Tuning an antibody against a bacterial zinc finger protein

The starting design is an antibody Fv, a paired heavy-chain and light-chain variable domain. It sits across the strands, loops and a helix of its target, a bacterial CHC2-type zinc finger domain-containing protein.

Target sequence: MARIPDDELTRLKTDISLVRLVEGSGVVLNKHAKDYLGRCPFHDDRTPSLVISPESNLWHCLGACGTGGSVIDWVMKIQGG

Starting design: VH: QVQLVQSGAEVKKPGSSVKVSCKASGGSLSHLIISWVRQAPGQGLEWMGGIHVRYDIKNYAQKFQGRVTITADESTSTAYMELSSLRSEDTAVYYCARLNMRHNAFAFWGQGTLVTVSS VL: DIQMTQSPSSLSASVGDRVTITCRASQSIIYQLNWYQQKPGKAPKLLIYAASSLQSGVPSRFSGSGSGTDFTLTISSLQPEDFATYYCQQNYDAPYTFGQGTKVEIK

Backbone model:
Amino acid sequence: MARIPDDELTRLKTDISLVRLVEGSGVVLNKHAKDYLGRCPFHDDRTPSLVISPESNLWHCLGACGTGGSVIDWVMKIQGG
Amino acid sequence: QVQLVQSGAEVKKPGSSVKVSCKASGGSLSHLIISWVRQAPGQGLEWMGGIHVRYDIKNYAQKFQGRVTITADESTSTAYMELSSLRSEDTAVYYCARLNMRHNAFAFWGQGTLVTVSS
Amino acid sequence: DIQMTQSPSSLSASVGDRVTITCRASQSIIYQLNWYQQKPGKAPKLLIYAASSLQSGVPSRFSGSGSGTDFTLTISSLQPEDFATYYCQQNYDAPYTFGQGTKVEIK
């Protein structure tokens, strides 16, 4: 795994909008109050189980994959983590 | 202070149901994700399911599908777990735990609710 | 479901000993592995998240390592308050499964 310096890792977590990244991954998001909901791309999700919080810049899937985290966690999971 | 306070111990007959409550307080409650984990006497921990309180998004472990119902009331920040068709092997301490979304880990746990199922 | 297997199931150790507990996942979970400590009559307490990150308030004698399928919890110098049961738990895919536990007892 390529090493990312600690200061660049912190910058990625705070500077990159998770909503934009998730939409760029092909996920359709719909706004609900302060958050966005969509179908999780990591399992066959027939109903929205993915919640994205712009306020905290965090995501979580309550569906079959049951995981979440920051921008880094999203990238790792998309790339076949 | 983040706190999870559960309802008290219960003694139940086989075939009946139990409903345990878990009230959350303190800290930010904007993303309240509550899971239920049980532990039979002398045994390990077993995840039963979870709920996003605001959006009512639920996930149940397949082992409990059909017997467990997890619900929540956002206005009181309270989650509930109901387990039906109780058997003696359902005797356990039932914990609620709050997911820390940043760490993806259960950093906050209720005190546990002992449910005893006996004839 | 992802099976989590801990080793050993129990161990006896003295204060000051270095203790190592292993956890093996039945498939890769990358780094999505947590460690909990549980004392009798108490709820589990989070020690380590994301395989190696120390939870706030946890003493630095606790450390975690590993990725993929093989993970280790290390207590560098065992203290009297560390006699407890330890559980690993994967958060890669639901259901969140726990290892069977490792009981650390006083020798």

Residues are numbered sequentially along each chain, not by an antibody scheme. The heavy chain covers the target's strands, including D35, L37, V51, L58 and H60, and reaches loop residue L62. The light chain hydrogen-bonds to the target loop from A64 to T67 and meets the helix at D73 and M76.

All the complexes here are computer models, so every binding outcome is a prediction rather than a measurement. Each step mutates the running best and is compared with it.

1. Q: Do heavy-chain I57L and light-chain Q32F hurt or help binding? A: They help, the prediction says. Heavy-chain L57 lies against target S49 and L62, as isoleucine did. Light-chain F32 trades a hydrogen bond to target T67 for packing against D73, which suggests an aromatic ring suits the helix surface. Meanwhile, heavy-chain R102 gains a hydrogen bond to the target's S56 backbone and heavy-chain H31 lets go of target S53. Neither mutation can take sole credit, and both enter the running best.

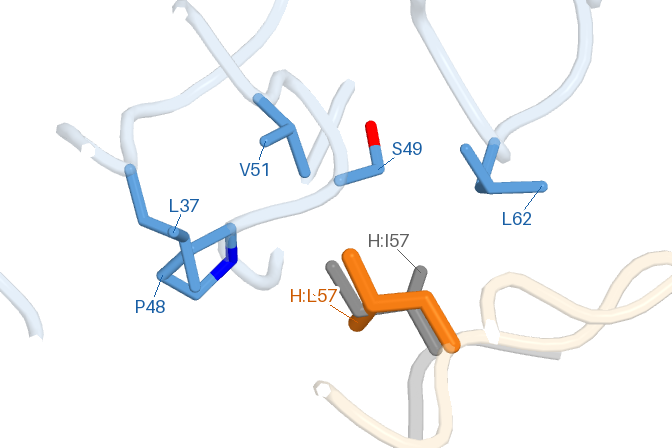
Heavy-chain I57L near target S49, V51 and L62, with the old side chain gray, the new one orange and target residues blue. Throughout, dashed lines are the polar contacts of just the one model drawn; a bond that most other predictions lack is treated as absent in the text.

2. Q: Are light-chain Y31Q and F32L tolerated without loss of affinity? A: No, predicted affinity falls sharply. Light-chain Y31 hydrogen-bonds to target D73 and rests on M76, whereas glutamine only grazes M76. Leucine at 32 leaves target D73 and just brushes T67. The smaller side chains seem unable to cover the helix as the rings do.

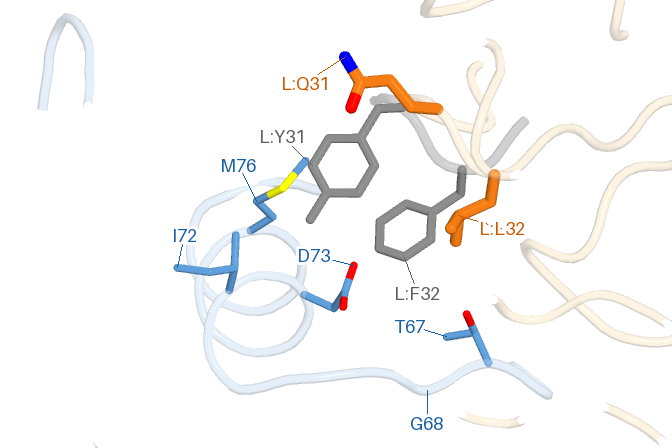
Light-chain Y31Q and F32L with target T67, D73 and M76.

3. Q: Suppose heavy-chain L57V and R102E were present. Would the antibody become a poorer binder? A: Yes, a poorer one in the model. Valine still meets target S49 and L62, though with less bulk. Glutamate stays against target L58 but loses arginine's hydrogen bond to the S56 backbone. Arginine can donate to a backbone carbonyl and glutamate cannot, which may contribute.

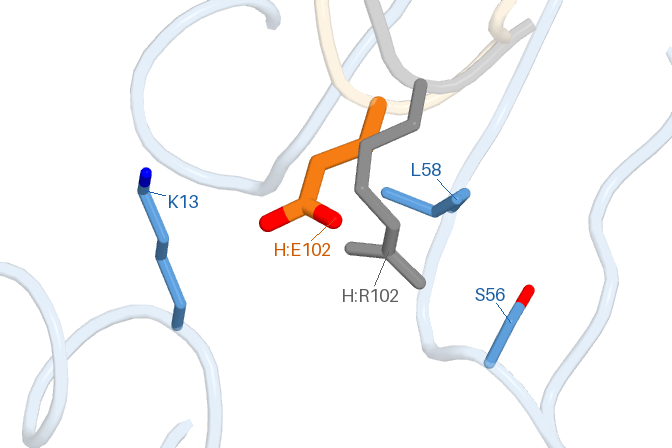
Heavy-chain R102E with target K13, S56 and L58.

4. Q: Do heavy-chain R102P and light-chain Y92F hurt or help? A: They hurt predicted binding badly. Proline touches target L58 and G69 but gives up the S56 bond, and its rigidity may strain the binder's loop. Light-chain Y92, which in the running best lies against target K77, loses that packing as phenylalanine but keeps its backbone hydrogen bond there.

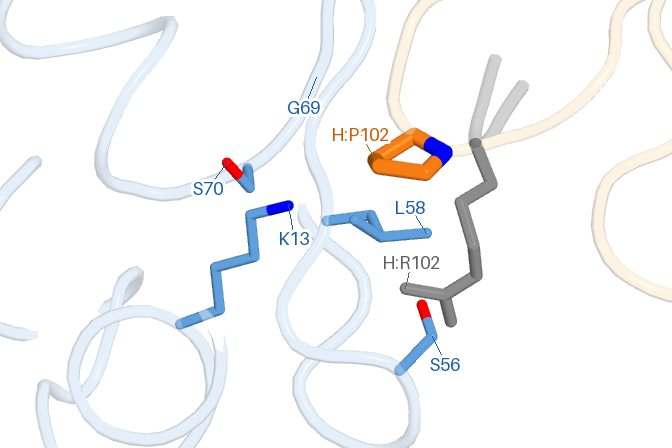
Heavy-chain R102P with target S56, L58 and G69.

5. Q: Are heavy-chain L32I and light-chain N91A tolerated? A: Yes, with predicted affinity about unchanged. Heavy-chain position 32 has no lasting target contact either way. Light-chain position 91 bonds to target T67 through its own backbone, which alanine does just as asparagine did. The running best stays as it is.

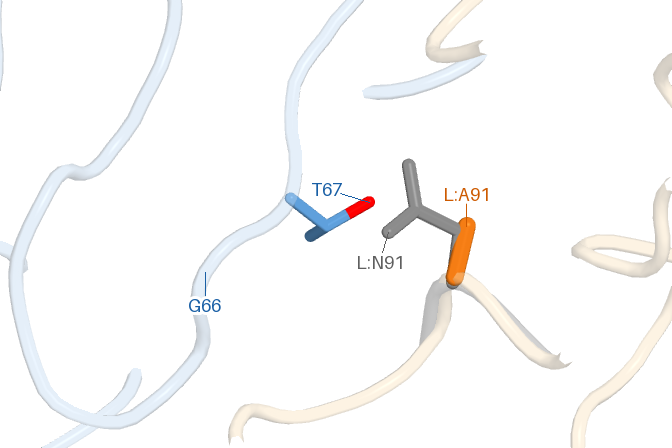
Light-chain N91A beside target G66 and T67.

6. Q: Would heavy-chain R54N and light-chain Y92I make a poorer binder? A: No, it is predicted to be about as good. Heavy-chain R54 only skims target A33, so asparagine has little to lose. Light-chain I92 keeps both the backbone bond and the packing with target K77, suggesting that this contact needs no ring. Neither mutation is kept.

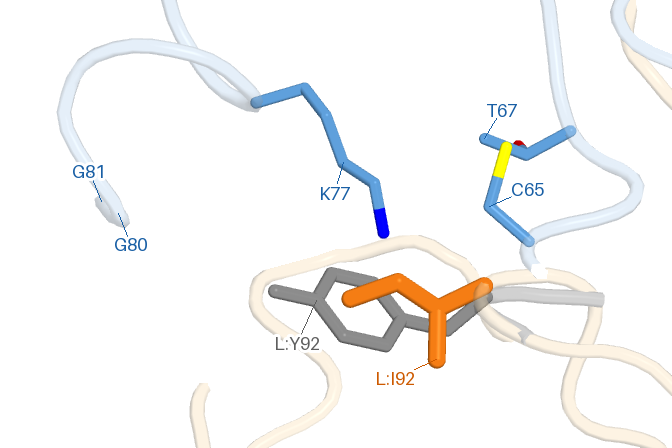
Light-chain Y92I with target K77, G80 and G81.

7. Q: Do light-chain F32Y and N91Q hurt or help? A: They hurt, by prediction. Tyrosine swaps packing on target D73 for a hydrogen bond to it. Glutamine loses the backbone bond to target T67, and heavy-chain N104 loses its bond to T67 too. Since alanine fits at light-chain 91, the longer glutamine may be crowding this loop, though the tyrosine could share the blame.

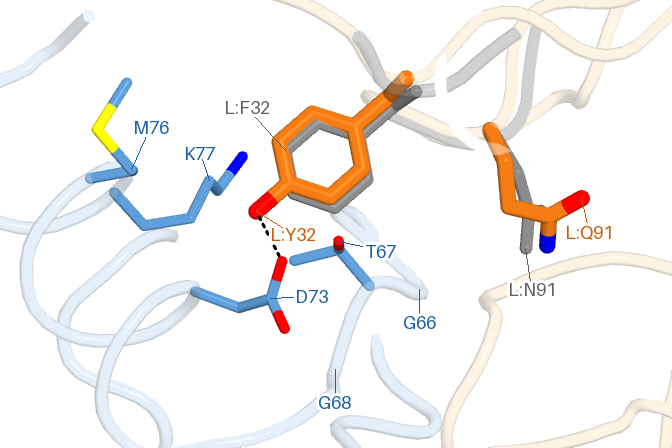
Light-chain F32Y and N91Q with target G66, T67 and D73.

8. Q: Can the binder take heavy-chain Y55F and light-chain D93N without losing affinity? A: Yes, computed affinity holds about level. Phenylalanine drops tyrosine's hydrogen bonds to target D35 and the H32 backbone, yet packs against target H32, D35, L37 and V51. The ring appears to matter more than its hydroxyl. Light-chain N93 turns a salt bridge with target K77 into a hydrogen bond. The running best stands.

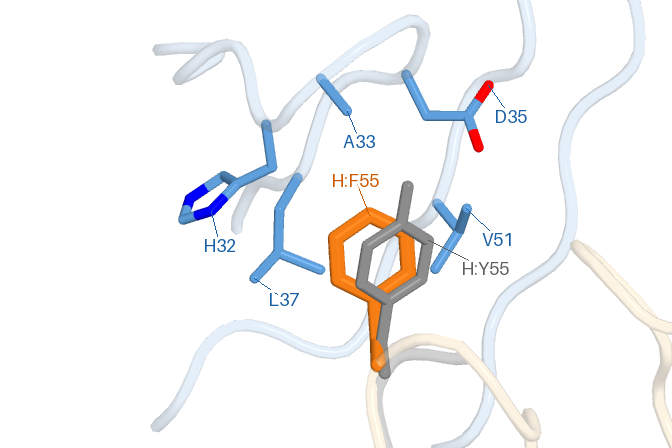
Heavy-chain Y55F among target H32, D35, L37 and V51.

9. Q: Suppose light-chain Y31L and A94E were present. Would binding be poorer? A: Yes, far poorer in the prediction. Beforehand, light-chain Y31 holds target D73 and M76, and light-chain A94 pairs backbone to backbone with target A64 and C65. The mutant cannot be placed on the target with confidence, so there are no reliable new contacts to explain the drop.

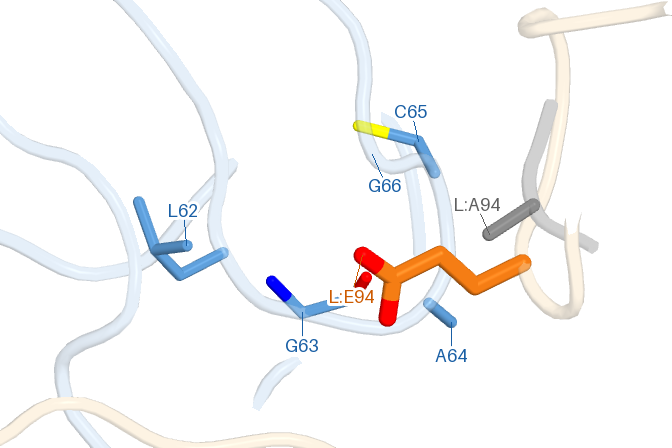
Light-chain A94E with target A64, C65 and G66.

10. Q: Do heavy-chain N59D and light-chain A94D hurt or help? A: They hurt modelled binding. Heavy-chain D59 still touches target L62 but loses asparagine's hydrogen bond to the G63 backbone. Light-chain D94 keeps its backbone pairing and packs on target A64, while light-chain D93 loses its salt bridge to target K77. Added negative charge probably sits poorly against this uncharged loop.

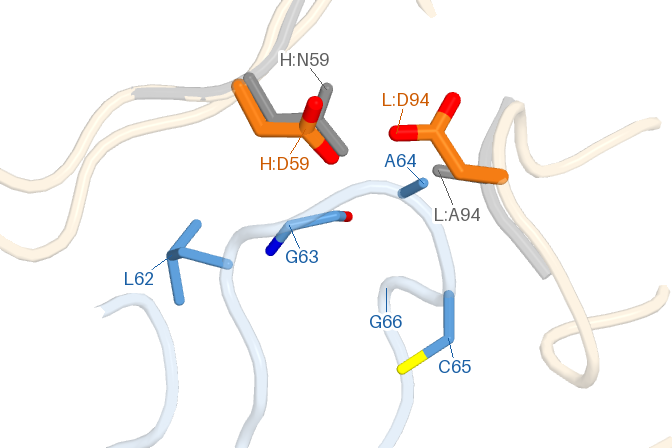
Light-chain A94D and heavy-chain N59D along target L62, G63, A64 and C65.

11. Q: Are heavy-chain I33D and R102N tolerated? A: No, affinity is predicted to drop. Aspartate gains a hydrogen bond to target H60 but surrenders isoleucine's packing on H60 and L62, plausibly a poor trade on a partly greasy surface. The short asparagine stays on target L58 without bonding to S56.

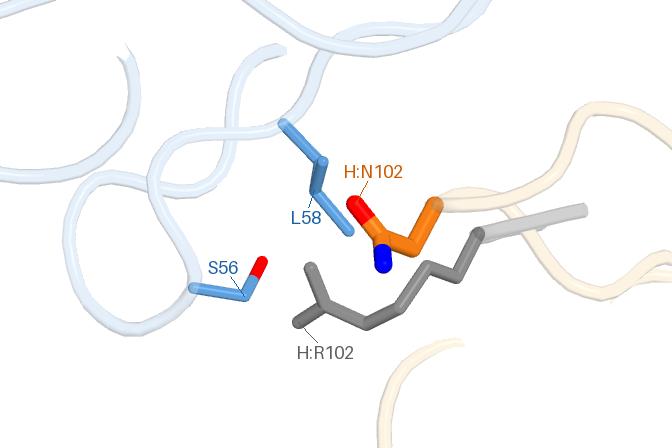
Heavy-chain R102N with target S56 and L58.

12. Q: Would heavy-chain Y55L and R102S leave a poorer binder? A: Yes, a poorer one is expected. Of tyrosine's partners, target H32, D35, L37 and V51, leucine retains only V51. Phenylalanine covered that patch, so a flat ring may be what it needs. Serine, like the other replacements for heavy-chain R102, touches target L58 but misses S56, so either mutation could be responsible.

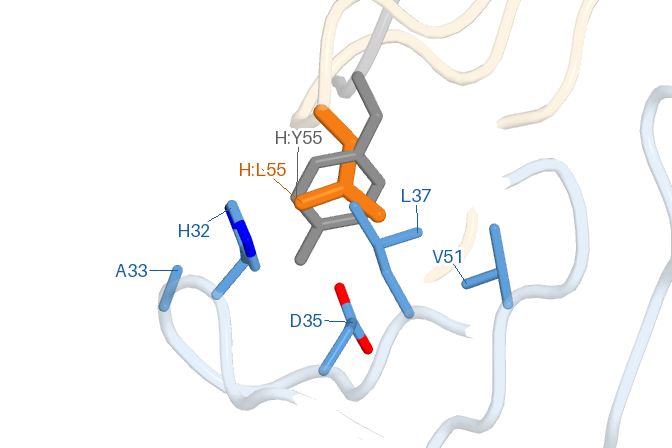
Heavy-chain Y55L with target H32, D35, L37 and V51.

13. Q: Do heavy-chain L57V and light-chain Y31Q hurt or help? A: They hurt predicted binding severely. Valine holds target L62 but loses S49. Glutamine packs on target M76 without tyrosine's hydrogen bond to D73. The drop is larger than with L57V in step 3 and echoes step 2, pointing to light-chain Y31 as the likelier cause.

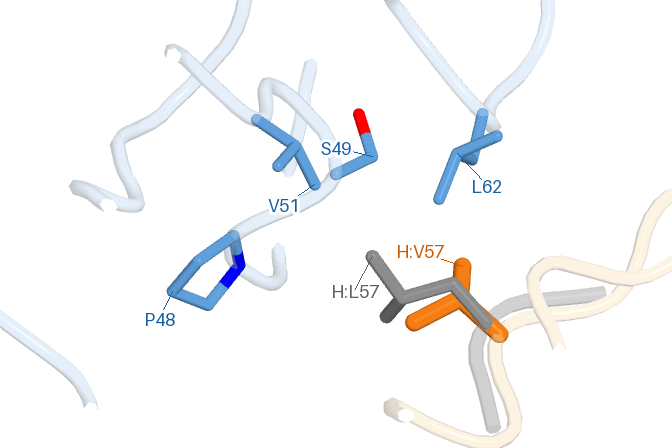
Heavy-chain L57V with target S49, V51 and L62.

14. Q: Are heavy-chain L57K and N104D tolerated? A: No, much of the predicted affinity is lost. Lysine leaves target S49 and bonds to the P48 backbone while staying on L62. Aspartate keeps the bond to target T67 and adds another to the G68 backbone, but heavy-chain R102 releases target S56. The new bonds may not repay the cost of stripping water from charged groups.

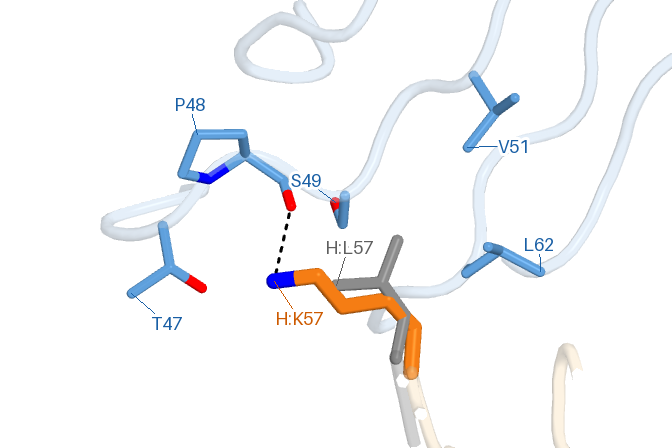
Heavy-chain L57K with target P48, S49 and L62.

15. Q: Suppose heavy-chain H31N and Y55H were present. Would this be a poorer binder? A: No, the model predicts a better one. Heavy-chain N31 hydrogen-bonds to target S53, where histidine had no stable contact. Heavy-chain H55 gives up the bond to the target's H32 backbone but keeps the one to D35, and packs on H32, D35, L37 and V51. The smaller ring may let the loop settle, as heavy-chain R54 now forms a salt bridge with target D35. Both mutations join the running best.

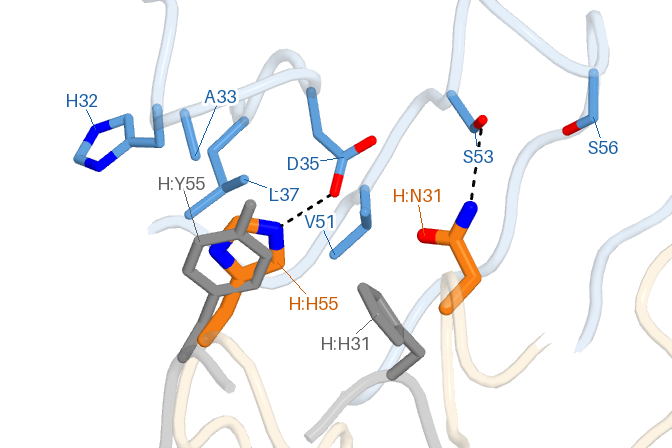
Heavy-chain Y55H and H31N with target H32, D35, L37, V51 and S53.

16. Q: Do heavy-chain I51L and light-chain Y96T hurt or help? A: Neither, as predicted binding is about the same. Heavy-chain I51 only brushes target L62, and leucine makes no lasting contact. Threonine loses light-chain Y96's hydrogen bonds to target H60 and the G66 backbone, along with its packing on G66. The contacts do not explain why this costs so little. Neither mutation is carried forward.

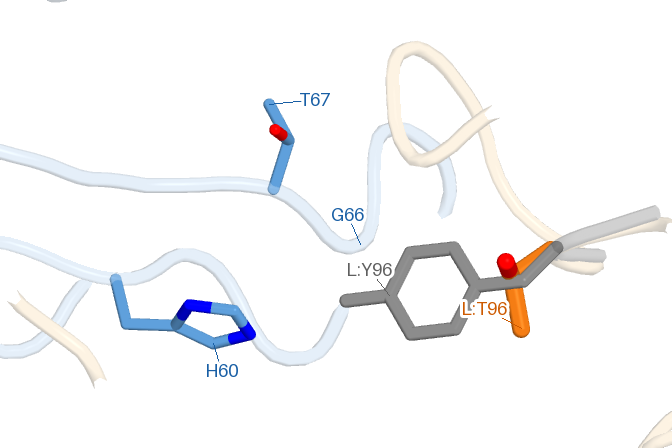
Light-chain Y96T with target H60, G66 and T67.

17. Q: Are light-chain Y92D and D93G tolerated? A: Yes, and predicted affinity even improves. The salt bridge with target K77 moves from light-chain 93 to 92, replacing tyrosine's packing and backbone bond. Glycine takes over the backbone pairing with target C65 from light-chain A94, and light-chain F32 gains packing on target K77. Glycine's flexibility may help the loop fit while the relocated acid serves the lysine. The pair enters the running best.

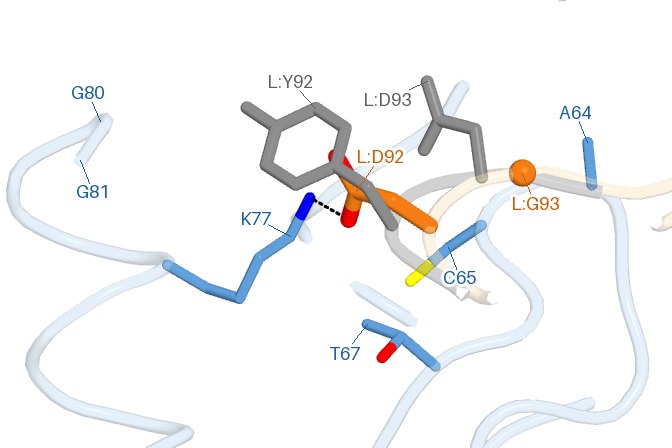
Light-chain Y92D and D93G with target A64, C65 and K77.

18. Q: Would heavy-chain V53I and light-chain A94V make a poorer binder? A: No, it is modelled as about equally good. Heavy-chain position 53 stays clear of the target. Light-chain V94 repeats alanine's backbone bond and packing with target A64, so the extra bulk seems to add little. Neither mutation is kept.

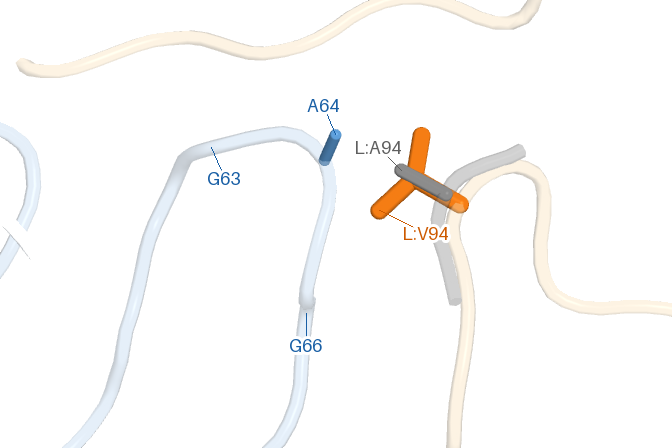
Light-chain A94V with target G63, A64 and G66.

The overall best is the design from step 17, carrying heavy-chain H31N, Y55H and I57L and light-chain Q32F, Y92D and D93G. It is predicted to bind far better than the start, with a confidently modelled interface.

Final design: VH: QVQLVQSGAEVKKPGSSVKVSCKASGGSLSNLIISWVRQAPGQGLEWMGGIHVRHDLKNYAQKFQGRVTITADESTSTAYMELSSLRSEDTAVYYCARLNMRHNAFAFWGQGTLVTVSS VL: DIQMTQSPSSLSASVGDRVTITCRASQSIIYFLNWYQQKPGKAPKLLIYAASSLQSGVPSRFSGSGSGTDFTLTISSLQPEDFATYYCQQNDGAPYTFGQGTKVEIK

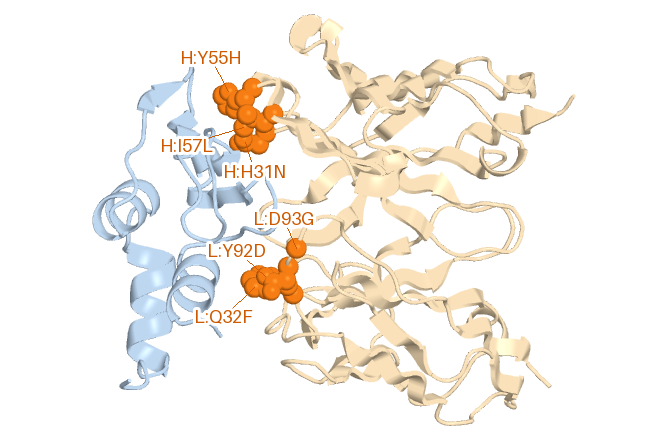
The whole final complex, with the target pale blue, the binder pale orange and side chains that differ from the start as orange spheres.

So what does this target want? Mutations came in pairs, so preferences at single positions are inferences. On the helix, the predictions favor aromatic rings: light-chain Y31 against target D73 and M76, and light-chain F32 against D73 and K77. Every design without that tyrosine fares far worse. Target K77 is best served by an acid at light-chain 92 followed by glycine. The target loop from A64 to T67 is held largely through backbone bonds, with compact, uncharged residues favored at light-chain 91 and 94.

On the strands, the predictions favor a ring at heavy-chain 55, with histidine alongside heavy-chain N31 doing best. They also favor nonpolar heavy-chain I33 and L57 around target L62, and heavy-chain R102 reaching past target L58 to the S56 backbone.

The changes to avoid are shrinking the light-chain rings on the helix, replacing heavy-chain R102, and adding charge without an opposite charge to meet it, as at heavy-chain 33, 57, 59 and 104 or light-chain 94. In these models, an extra hydrogen bond is no guarantee of tighter binding.